Scientist: The target is a DUF5615 domain-containing protein: MRFLVDECTGSKVARWLRDRGYEVFSVYDEARGISDDEVLEKALNENWILITNDKDFGDKVFREGSSHRGIVFLRLENERATNKINKLQLLLENYADRLPEQFVVVTENKVRFASP

The starting nanobody, numbered sequentially, is: QVQLQESGGGLVQPGGSLRLSCAASGTIVSSHLMGWYRQAPGKERELVASIFTSGSTKYAESVEGRFTISRDNVKNTLYLQMNSLKPEDTAMYYCRDFSSRSWGQGTQVTVSS

Structure prediction before any mutation:
Amino acid sequence: MRFLVDECTGSKVARWLRDRGYEVFSVYDEARGISDDEVLEKALNENWILITNDKDFGDKVFREGSSHRGIVFLRLENERATNKINKLQLLLENYADRLPEQFVVVTENKVRFASP
Amino acid sequence: QVQLQESGGGLVQPGGSLRLSCAASGTIVSSHLMGWYRQAPGKERELVASIFTSGSTKYAESVEGRFTISRDNVKNTLYLQMNSLKPEDTAMYYCRDFSSRSWGQGTQVTVSS
């Protein structure tokens, strides 16, 4: 699986995913300053699963009808990198094969697959 | 292998114009998100302009209305037309292909009276 890690999600998350053997593009490290629309275009055209904690991607998908190849929306109260990594580790252990093409909301307590 | 070659930089007076070119090989500029970054002395690289595969464009606020990103699909070349140049535009300018993750070598733009 290929992960596109949004700028605000951060380079520590991207590094952790690379250390686990995933292909990763880090917006913070490699494309700082591109917009959410540019992030979505790259993810769609190049087949990346987007990892983000920016709620605007929910609006783009469900309100505006934007296409995607999978989005993991980290909706966490604790936004420290260690908490993001802990939740991602649990997500990948239990749901990795369900992430392609799905909009997935991750909170402290649960994982939810959102439908249009 | 992807190669990006910038050209067209130089010394220009305030209010002047330059057109930067980025000749690409090993990639197709119309098939990818492409952009121009710049780096002033002592500063980090900043995104100046970008172009979607559709041809839609975006600009940093500091250059909007003065700069125009474009491409020539026949020549496989990305352009940055820079008008009304200011001393603050002095920087090394870099072409970026976000798909191949490639940078060019850069072209220097110096705006000085």
């Amino acid at each position: 699986m290929r992960f596109l890690v949004d700028e605000c999600t951060g380079s520590k998350v991207a590094r952790w995913l690379r250390d686990r053997g995933y292909e990763v593009f880090s917006v913070y490290d490699e494309a700082r300053g591109i917009s959410d629309d540019e992030v979505l275009e790259k993810a769609l055209n190049e087949n990346w699963i987007l990892i983000t904690n920016d709620k605007d991607f929910g609006d783009k998908v469900f309100r505006e009808g934007s296409s995607h190849r999978g989005i993991v929306f980290l909706r966490l109260e604790n936004e420290r990198a260690t908490n993001k990594i802990n939740k991602l580790q649990l997500l990948l252990e239990n749901y990795a094969d369900r992430l392609p093409e799905q909009f997935v909301v991750v909170t402290e307590n649960k994982v939810r697959f959102a439908s249009p | 292998q992807v190669q990006l070659q910038e050209s067209g930089g130089g010394l220009v007076q305030p209010g002047g114009s330059l057109r930067l070119s980025c000749a690409a090989s090993g990639t197709i500029v119309s098939s990818h998100l492409m952009g121009w970054y710049r780096q002033a002395p002592g500063k980090e690289r900043e995104l100046v302009a970008s172009i979607f595969t559709s041809g839609s464009t975006k600009y940093a606020e500091s250059v909007e209305g003065r700069f125009t990103i474009s491409r020539d699909n026949v020549k496989n070349t990305l352009y940055l037309q820079m008008n009304s140049l200011k001393p603050e535009d002095t920087a090394m300018y870099y072409c970026r292909d976000f798909s191949s993750r490639s940078w060019g070598q850069g072209t220097q733009v110096t705006v000085s009276s």

Colleague: All structures and binding changes here are computed predictions, not measurements.

Scientist: The first mutant changes the nanobody's CDR3: Arg96 to Lys, Phe98 to Val and Arg101 to His. Arg96 hydrogen-bonds to the target's Glu30 backbone, Phe98 rests on its Ala31 and Ile34, and Arg101 reaches its Val24, Phe25 and Glu30. What happens?

Colleague: Predicted binding is greatly reduced, with no reliable pose. Shortening three contacting side chains together probably removes too much support.

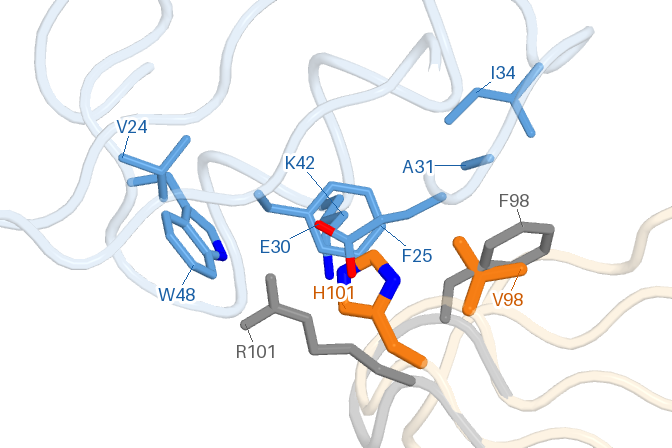
Arg101 to His and Phe98 to Val, overlaid on the parent's pose near target Phe25, Glu30 and Ile34, with old side chains gray, new ones orange and target residues blue. Dashes in these pictures mark polar contacts in a single prediction; the discussion ignores those that don't recur across predictions.

Scientist: What about Arg96 to Lys with Phe52 to Val? Phe52, in CDR2, lies against the target's Asp37, Glu38 and Glu41.

Colleague: Predicted binding is improved, and this becomes the parent sequence. Val52 keeps the glutamate contacts, Lys96 only grazes Glu30, and the binder's Thr53 trades a hydrogen bond to target Glu41 for one to Asn45. That acidic helix may prefer something smaller than a ring, though neither substitution is isolated.

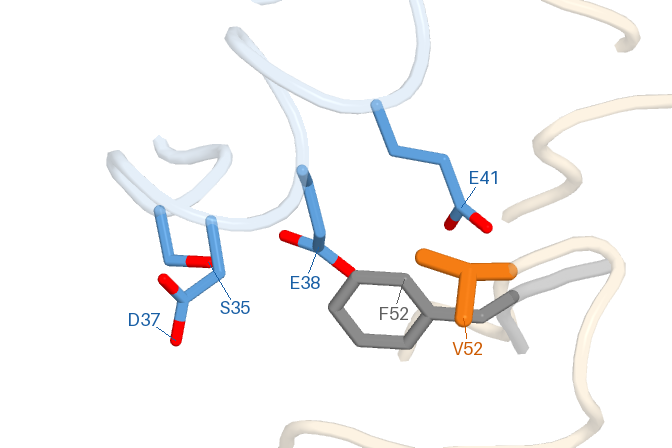
Phe52 to Val beside target Asp37, Glu38 and Glu41.

Scientist: Next come Lys58 to His and Ser99 to Asn. Lys58 touches the target's Glu38, and Ser99 hydrogen-bonds to its Glu46.

Colleague: The calculation strongly disfavors them. His58 touches Ser35 and Glu38, while Asn99 meets Glu46 without the hydrogen bond. Losing a positive charge beside acidic residues is one plausible cost.

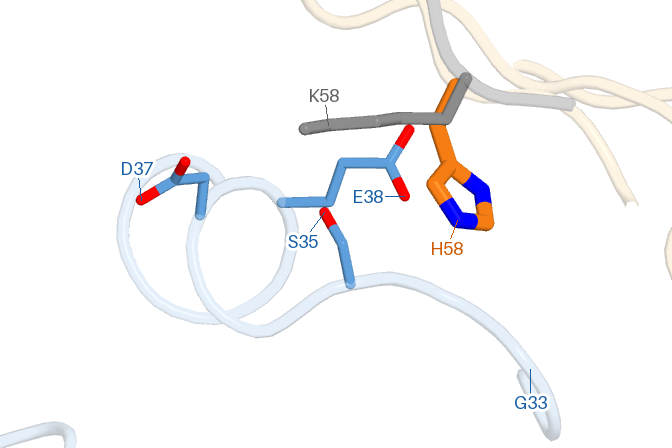
Lys58 to His near target Ser35, Asp37 and Glu38.

Scientist: Suppose we take Val52 to Phe, Lys96 to Arg and Phe98 to Tyr, at the positions facing the target's Glu38, Glu30 and Ile34, respectively.

Colleague: Predicted affinity is much lower. Phe52 and Arg96 regain their original contacts, and Tyr98 keeps those of phenylalanine. Reverting the earlier gain probably contributes, and the added hydroxyl may suit that nonpolar spot poorly.

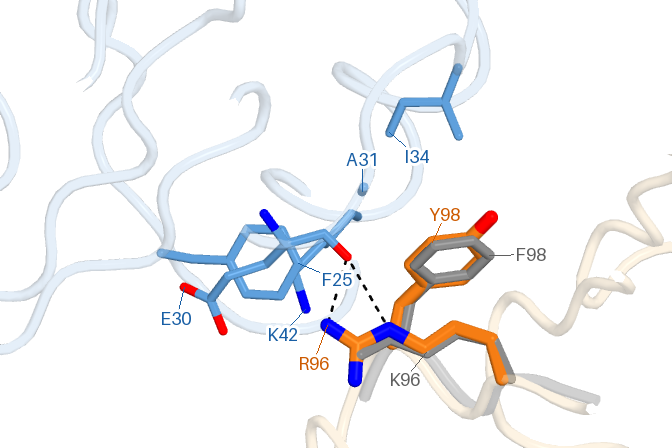
Phe98 to Tyr and Lys96 to Arg near target Glu30, Ala31 and Ile34.

Scientist: And Val52 to Tyr with Phe98 to Tyr, changing the contacts with the target's Glu38 and Glu41 and its Ala31 and Ile34?

Colleague: Predicted binding drops sharply, and the complex has no dependable arrangement. Extra bulk at either site could be responsible.

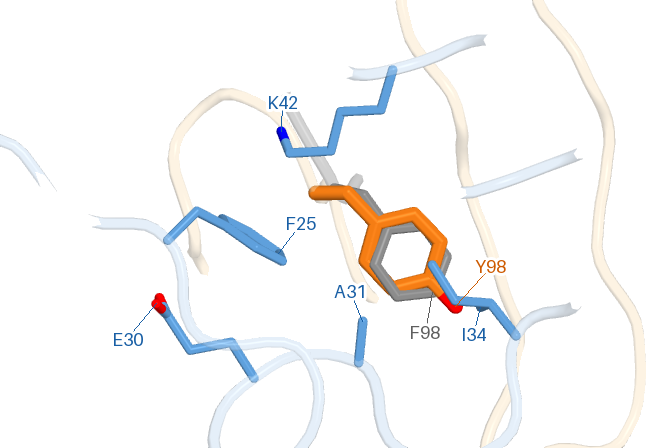
Phe98 to Tyr near target Phe25, Ala31 and Ile34.

Scientist: How about Ile28 to Thr with Val52 to Phe? Ile28, in CDR1, has no consistent target contact, while Val52 meets the helix glutamates.

Colleague: That pair is strongly disfavored by the calculation. Thr28 stays clear of the target and Phe52 adds Asp37, but the binder loses contacts from Leu47 to Gly33, Lys58 to Glu38 and Ser99 to Glu46. The ring may shift how the nanobody sits.

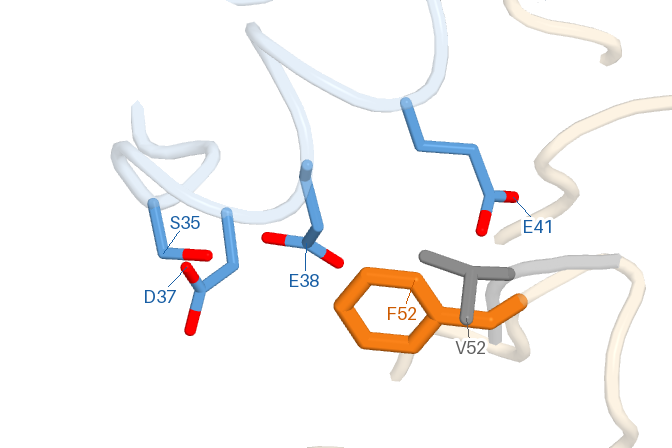
Val52 to Phe beside target Asp37, Glu38 and Glu41.

Scientist: Then Ile28 to Thr with Val52 to Met, at the same noncontacting and helix-facing positions?

Colleague: Predicted affinity is higher, and both substitutions enter the parent sequence. Met52 spans the target's Asp37, Glu38 and Glu41, and the binder's Thr53 returns from Asn45 to Glu41. Only residue 52 differs from the previous mutant, so the calculation prefers methionine to phenylalanine, perhaps because a flexible chain adapts to the helix.

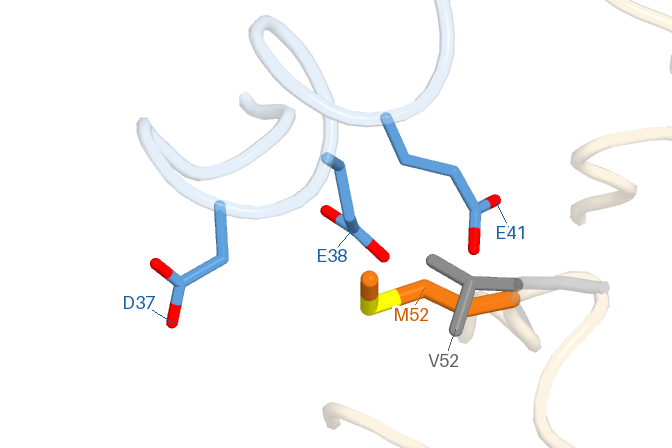
Val52 to Met beside target Asp37, Glu38 and Glu41.

Scientist: Consider Ser99 to Gly and Arg101 to Ser. Ser99 bonds to the target's Glu46. Arg101 forms a salt bridge with its Glu30, bonds to the Val24 backbone and leans on Phe25, though near the positive Arg18.

Colleague: Predicted binding is reduced. Gly99 only brushes Lys42 and Glu46, and Ser101 has just a hydrogen bond to Glu30. Arginine's reach and charge pairing seem to outweigh any repulsion from Arg18.

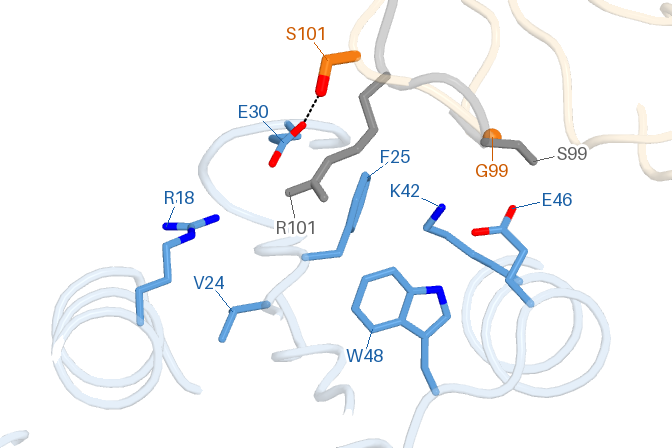
Arg101 to Ser and Ser99 to Gly near target Phe25, Glu30 and Glu46.

Scientist: What of Leu33 to Val and Phe98 to Leu? Leu33, in CDR1, contacts the target's Ile34 and Glu38, and Phe98 covers its Ala31 and Ile34.

Colleague: Predicted affinity falls a long way. Val33 touches Glu38 and Glu41 but misses Ile34. Leu98 keeps its partners, yet the binder's Ser99 and Arg101 lose their bonds to Glu46 and Val24. Smaller side chains probably cover Ile34 less well and let CDR3 shift.

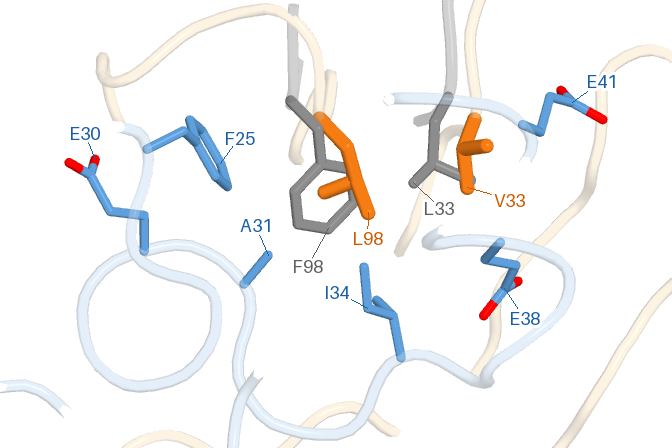
Phe98 to Leu and Leu33 to Val around target Ala31, Ile34 and Glu38.

Scientist: Now pair Leu33 to Val with Ser99 to Glu, altering the contact with the target's Ile34 and the hydrogen bond to its Glu46.

Colleague: The calculation disfavors this heavily and settles on no clear pose. Glu99 would put a negative charge beside Glu46, which may compound the shorter reach of Val33.

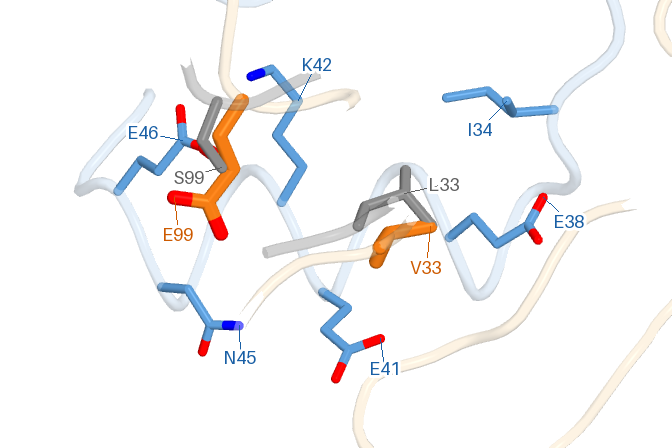
Leu33 to Val and Ser99 to Glu near target Ile34, Glu38 and Glu46.

Scientist: And larger residues, Leu33 to Arg and Phe98 to Trp, where both now touch the target's Ile34?

Colleague: Predicted binding is far weaker, again without a trustworthy pose. Crowding, or a charge against nonpolar Ile34, could explain it.

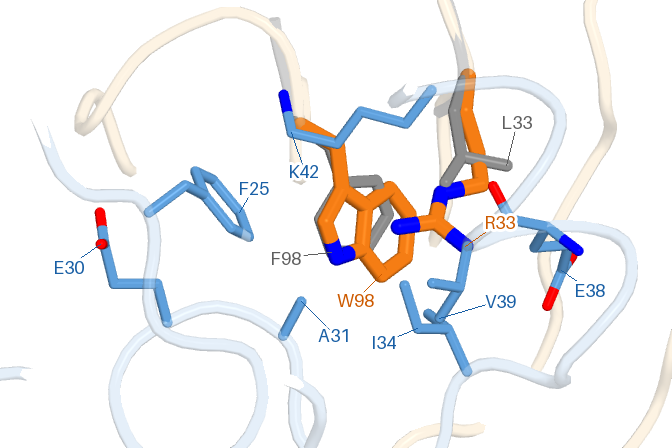
Phe98 to Trp and Leu33 to Arg, overlaid on the parent's pose near target Ala31, Ile34 and Glu38.

Scientist: Another mutant takes those Ile34 partners the other way, Leu33 to Gly and Phe98 to Leu, plus Ser54 to Asn. Ser54 just skims the target's Glu41.

Colleague: There is a large loss in predicted affinity. Gly33 and Asn54 hardly reach Glu41, Leu98 loses Ala31, and the CDR3 bonds to Glu46 and Val24 disappear again. Too little hydrophobic bulk around Ile34 is the likely problem.

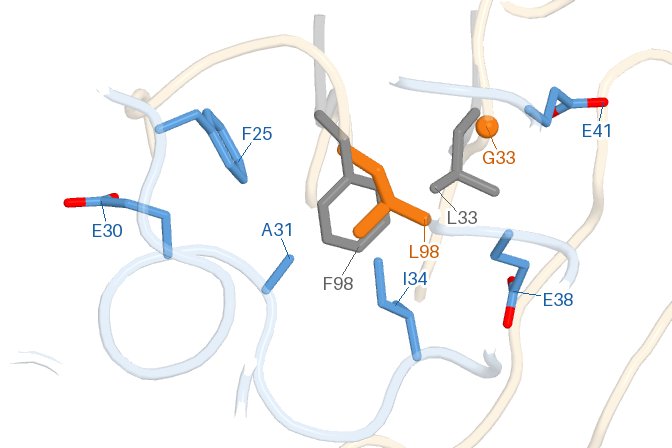
Phe98 to Leu and Leu33 to Gly around target Ala31, Ile34 and Glu38.

Scientist: What about Ser54 to Lys with Ser99 to Tyr, changing that glancing contact with the target's Glu41 and the bond to its Glu46?

Colleague: Predicted binding is essentially unchanged, so the parent sequence stays. Lys54 remains peripheral, and Tyr99 lies against Glu46 without hydrogen-bonding. That bond appears dispensable here, perhaps because the ring's contact compensates.

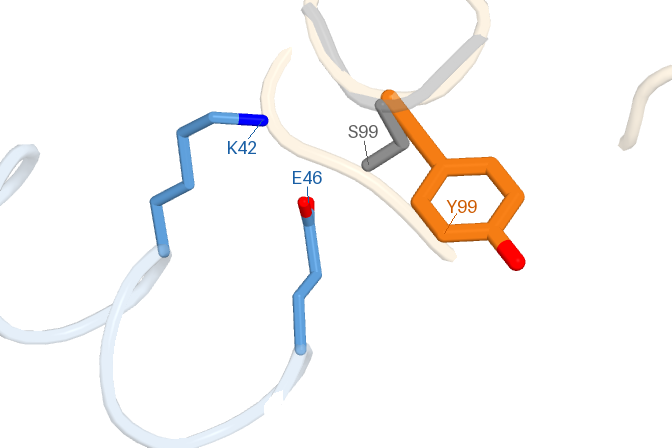
Ser99 to Tyr near target Lys42 and Glu46.

Scientist: In CDR2, take Ser50 to Tyr and Thr53 to His. Ser50 hydrogen-bonds to the target's Glu38, and Thr53 to its Glu41.

Colleague: Predicted binding is severely reduced, and no convincing pose emerges. Rings probably cannot fit where these small hydroxyl side chains meet the carboxylates.

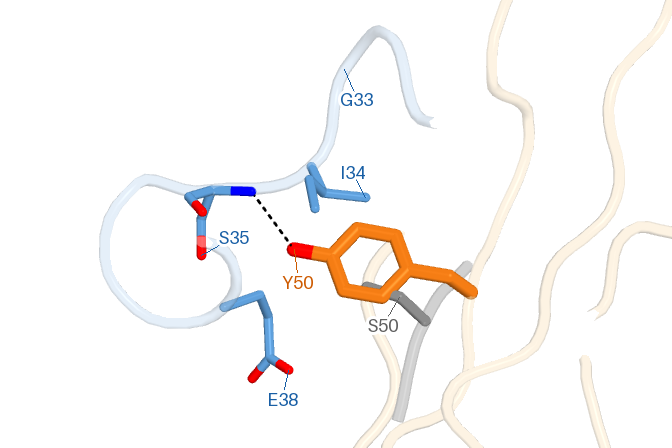
Ser50 to Tyr near target Gly33, Ile34 and Glu38.

Scientist: How do Met52 to Phe, Phe98 to Tyr and Ser99 to Gly fare? The current residues meet the target's Asp37, Glu38 and Glu41, its Ala31 and Ile34, and its Glu46, respectively.

Colleague: They are strongly disfavored by the calculation. Both rings keep the existing partners, while Gly99 loses the hydrogen bond. The contacts hardly explain so large a drop, but it fits the earlier preference for Met52.

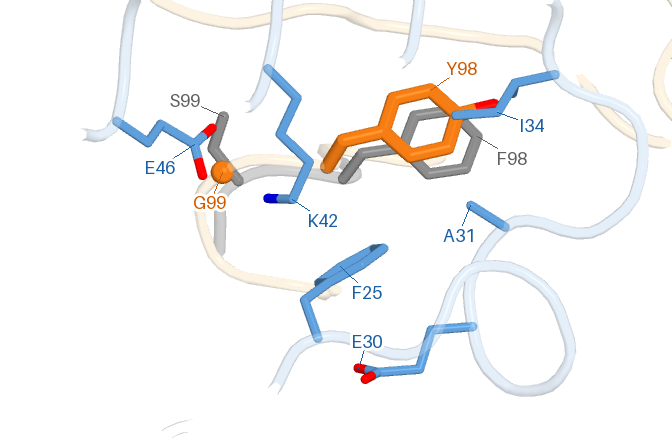
Phe98 to Tyr and Ser99 to Gly near target Ala31, Ile34 and Glu46.

Scientist: Next are Ser31 to Leu, Lys96 to Arg and Ser100 to Thr. Neither serine contacts the target consistently, and Lys96 scarcely reaches its Glu30.

Colleague: Predicted binding is improved, and all three join the parent sequence. Arg96 restores the hydrogen bond to the Glu30 backbone, while Leu31 and Thr100 make no lasting contact. Arginine's longer reach may help, but the other two could act indirectly on loop shape.

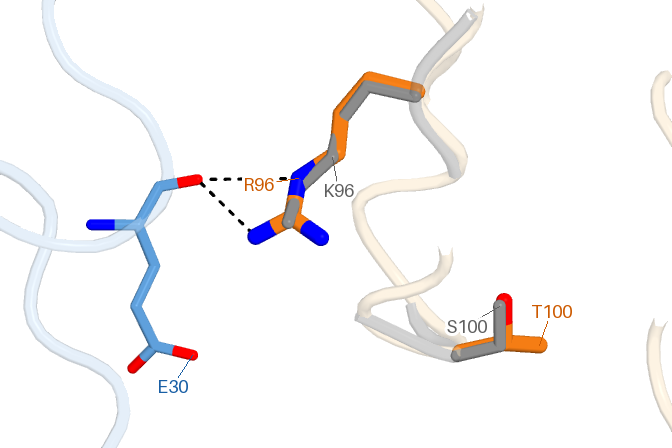
Lys96 to Arg and Ser100 to Thr with target Glu30.

Scientist: And Ser50 to Leu with Phe98 to Asp? Ser50 bonds to the target's Glu38. Phe98 sits on its Ala31 and Ile34, with a backbone hydrogen bond to Lys42.

Colleague: Predicted affinity is much lower, with no credible pose. Leucine cannot supply serine's hydrogen bond, and aspartate brings charge to a nonpolar patch, so both probably mismatch their sites.

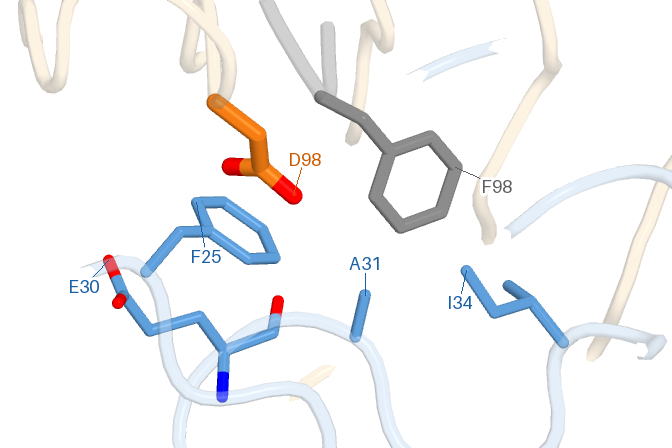
Phe98 to Asp near target Glu30, Ala31 and Ile34.

Scientist: Which design is best overall, and what does this target want?

Colleague: The best carries Ile28 to Thr, Ser31 to Leu, Phe52 to Met and Ser100 to Thr, with Arg96 restored. Its predicted binding is greatly improved over the start, and its modelled interface is confident: QVQLQESGGGLVQPGGSLRLSCAASGTTVSLHLMGWYRQAPGKERELVASIMTSGSTKYAESVEGRFTISRDNVKNTLYLQMNSLKPEDTAMYYCRDFSTRSWGQGTQVTVSS

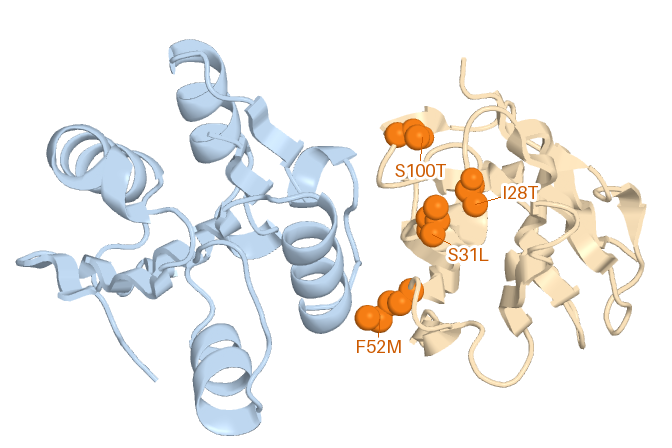
The whole final complex, with the target pale blue, the binder pale orange and side chains that differ from the start as orange spheres.

Colleague: The predictions favor hydrophobic cover around the target's Ala31 and Ile34, supplied by the binder's Leu33, Leu47 and Phe98. Every mutant changing position 33 or 98 is disfavored, although always alongside other substitutions.

Along the target's acidic helix, they favor small hydrogen-bonding residues at binder positions 50 and 53, flexible Met52, and Lys58, which forms a salt bridge with Asp37 in the best design. Around the target's Glu30, they favor long, positive Arg101 and probably Arg96. The nanobody's framework also holds the target's Arg32, through a hydrogen bond from Tyr37 and a salt bridge from Glu44, though neither is varied. Binder positions 54 and 99 seem more tolerant.

The predictions argue against rings at positions 50, 52 and 53, resizing or charging the side chains around the target's Ile34, and placing a negative charge beside its Glu46.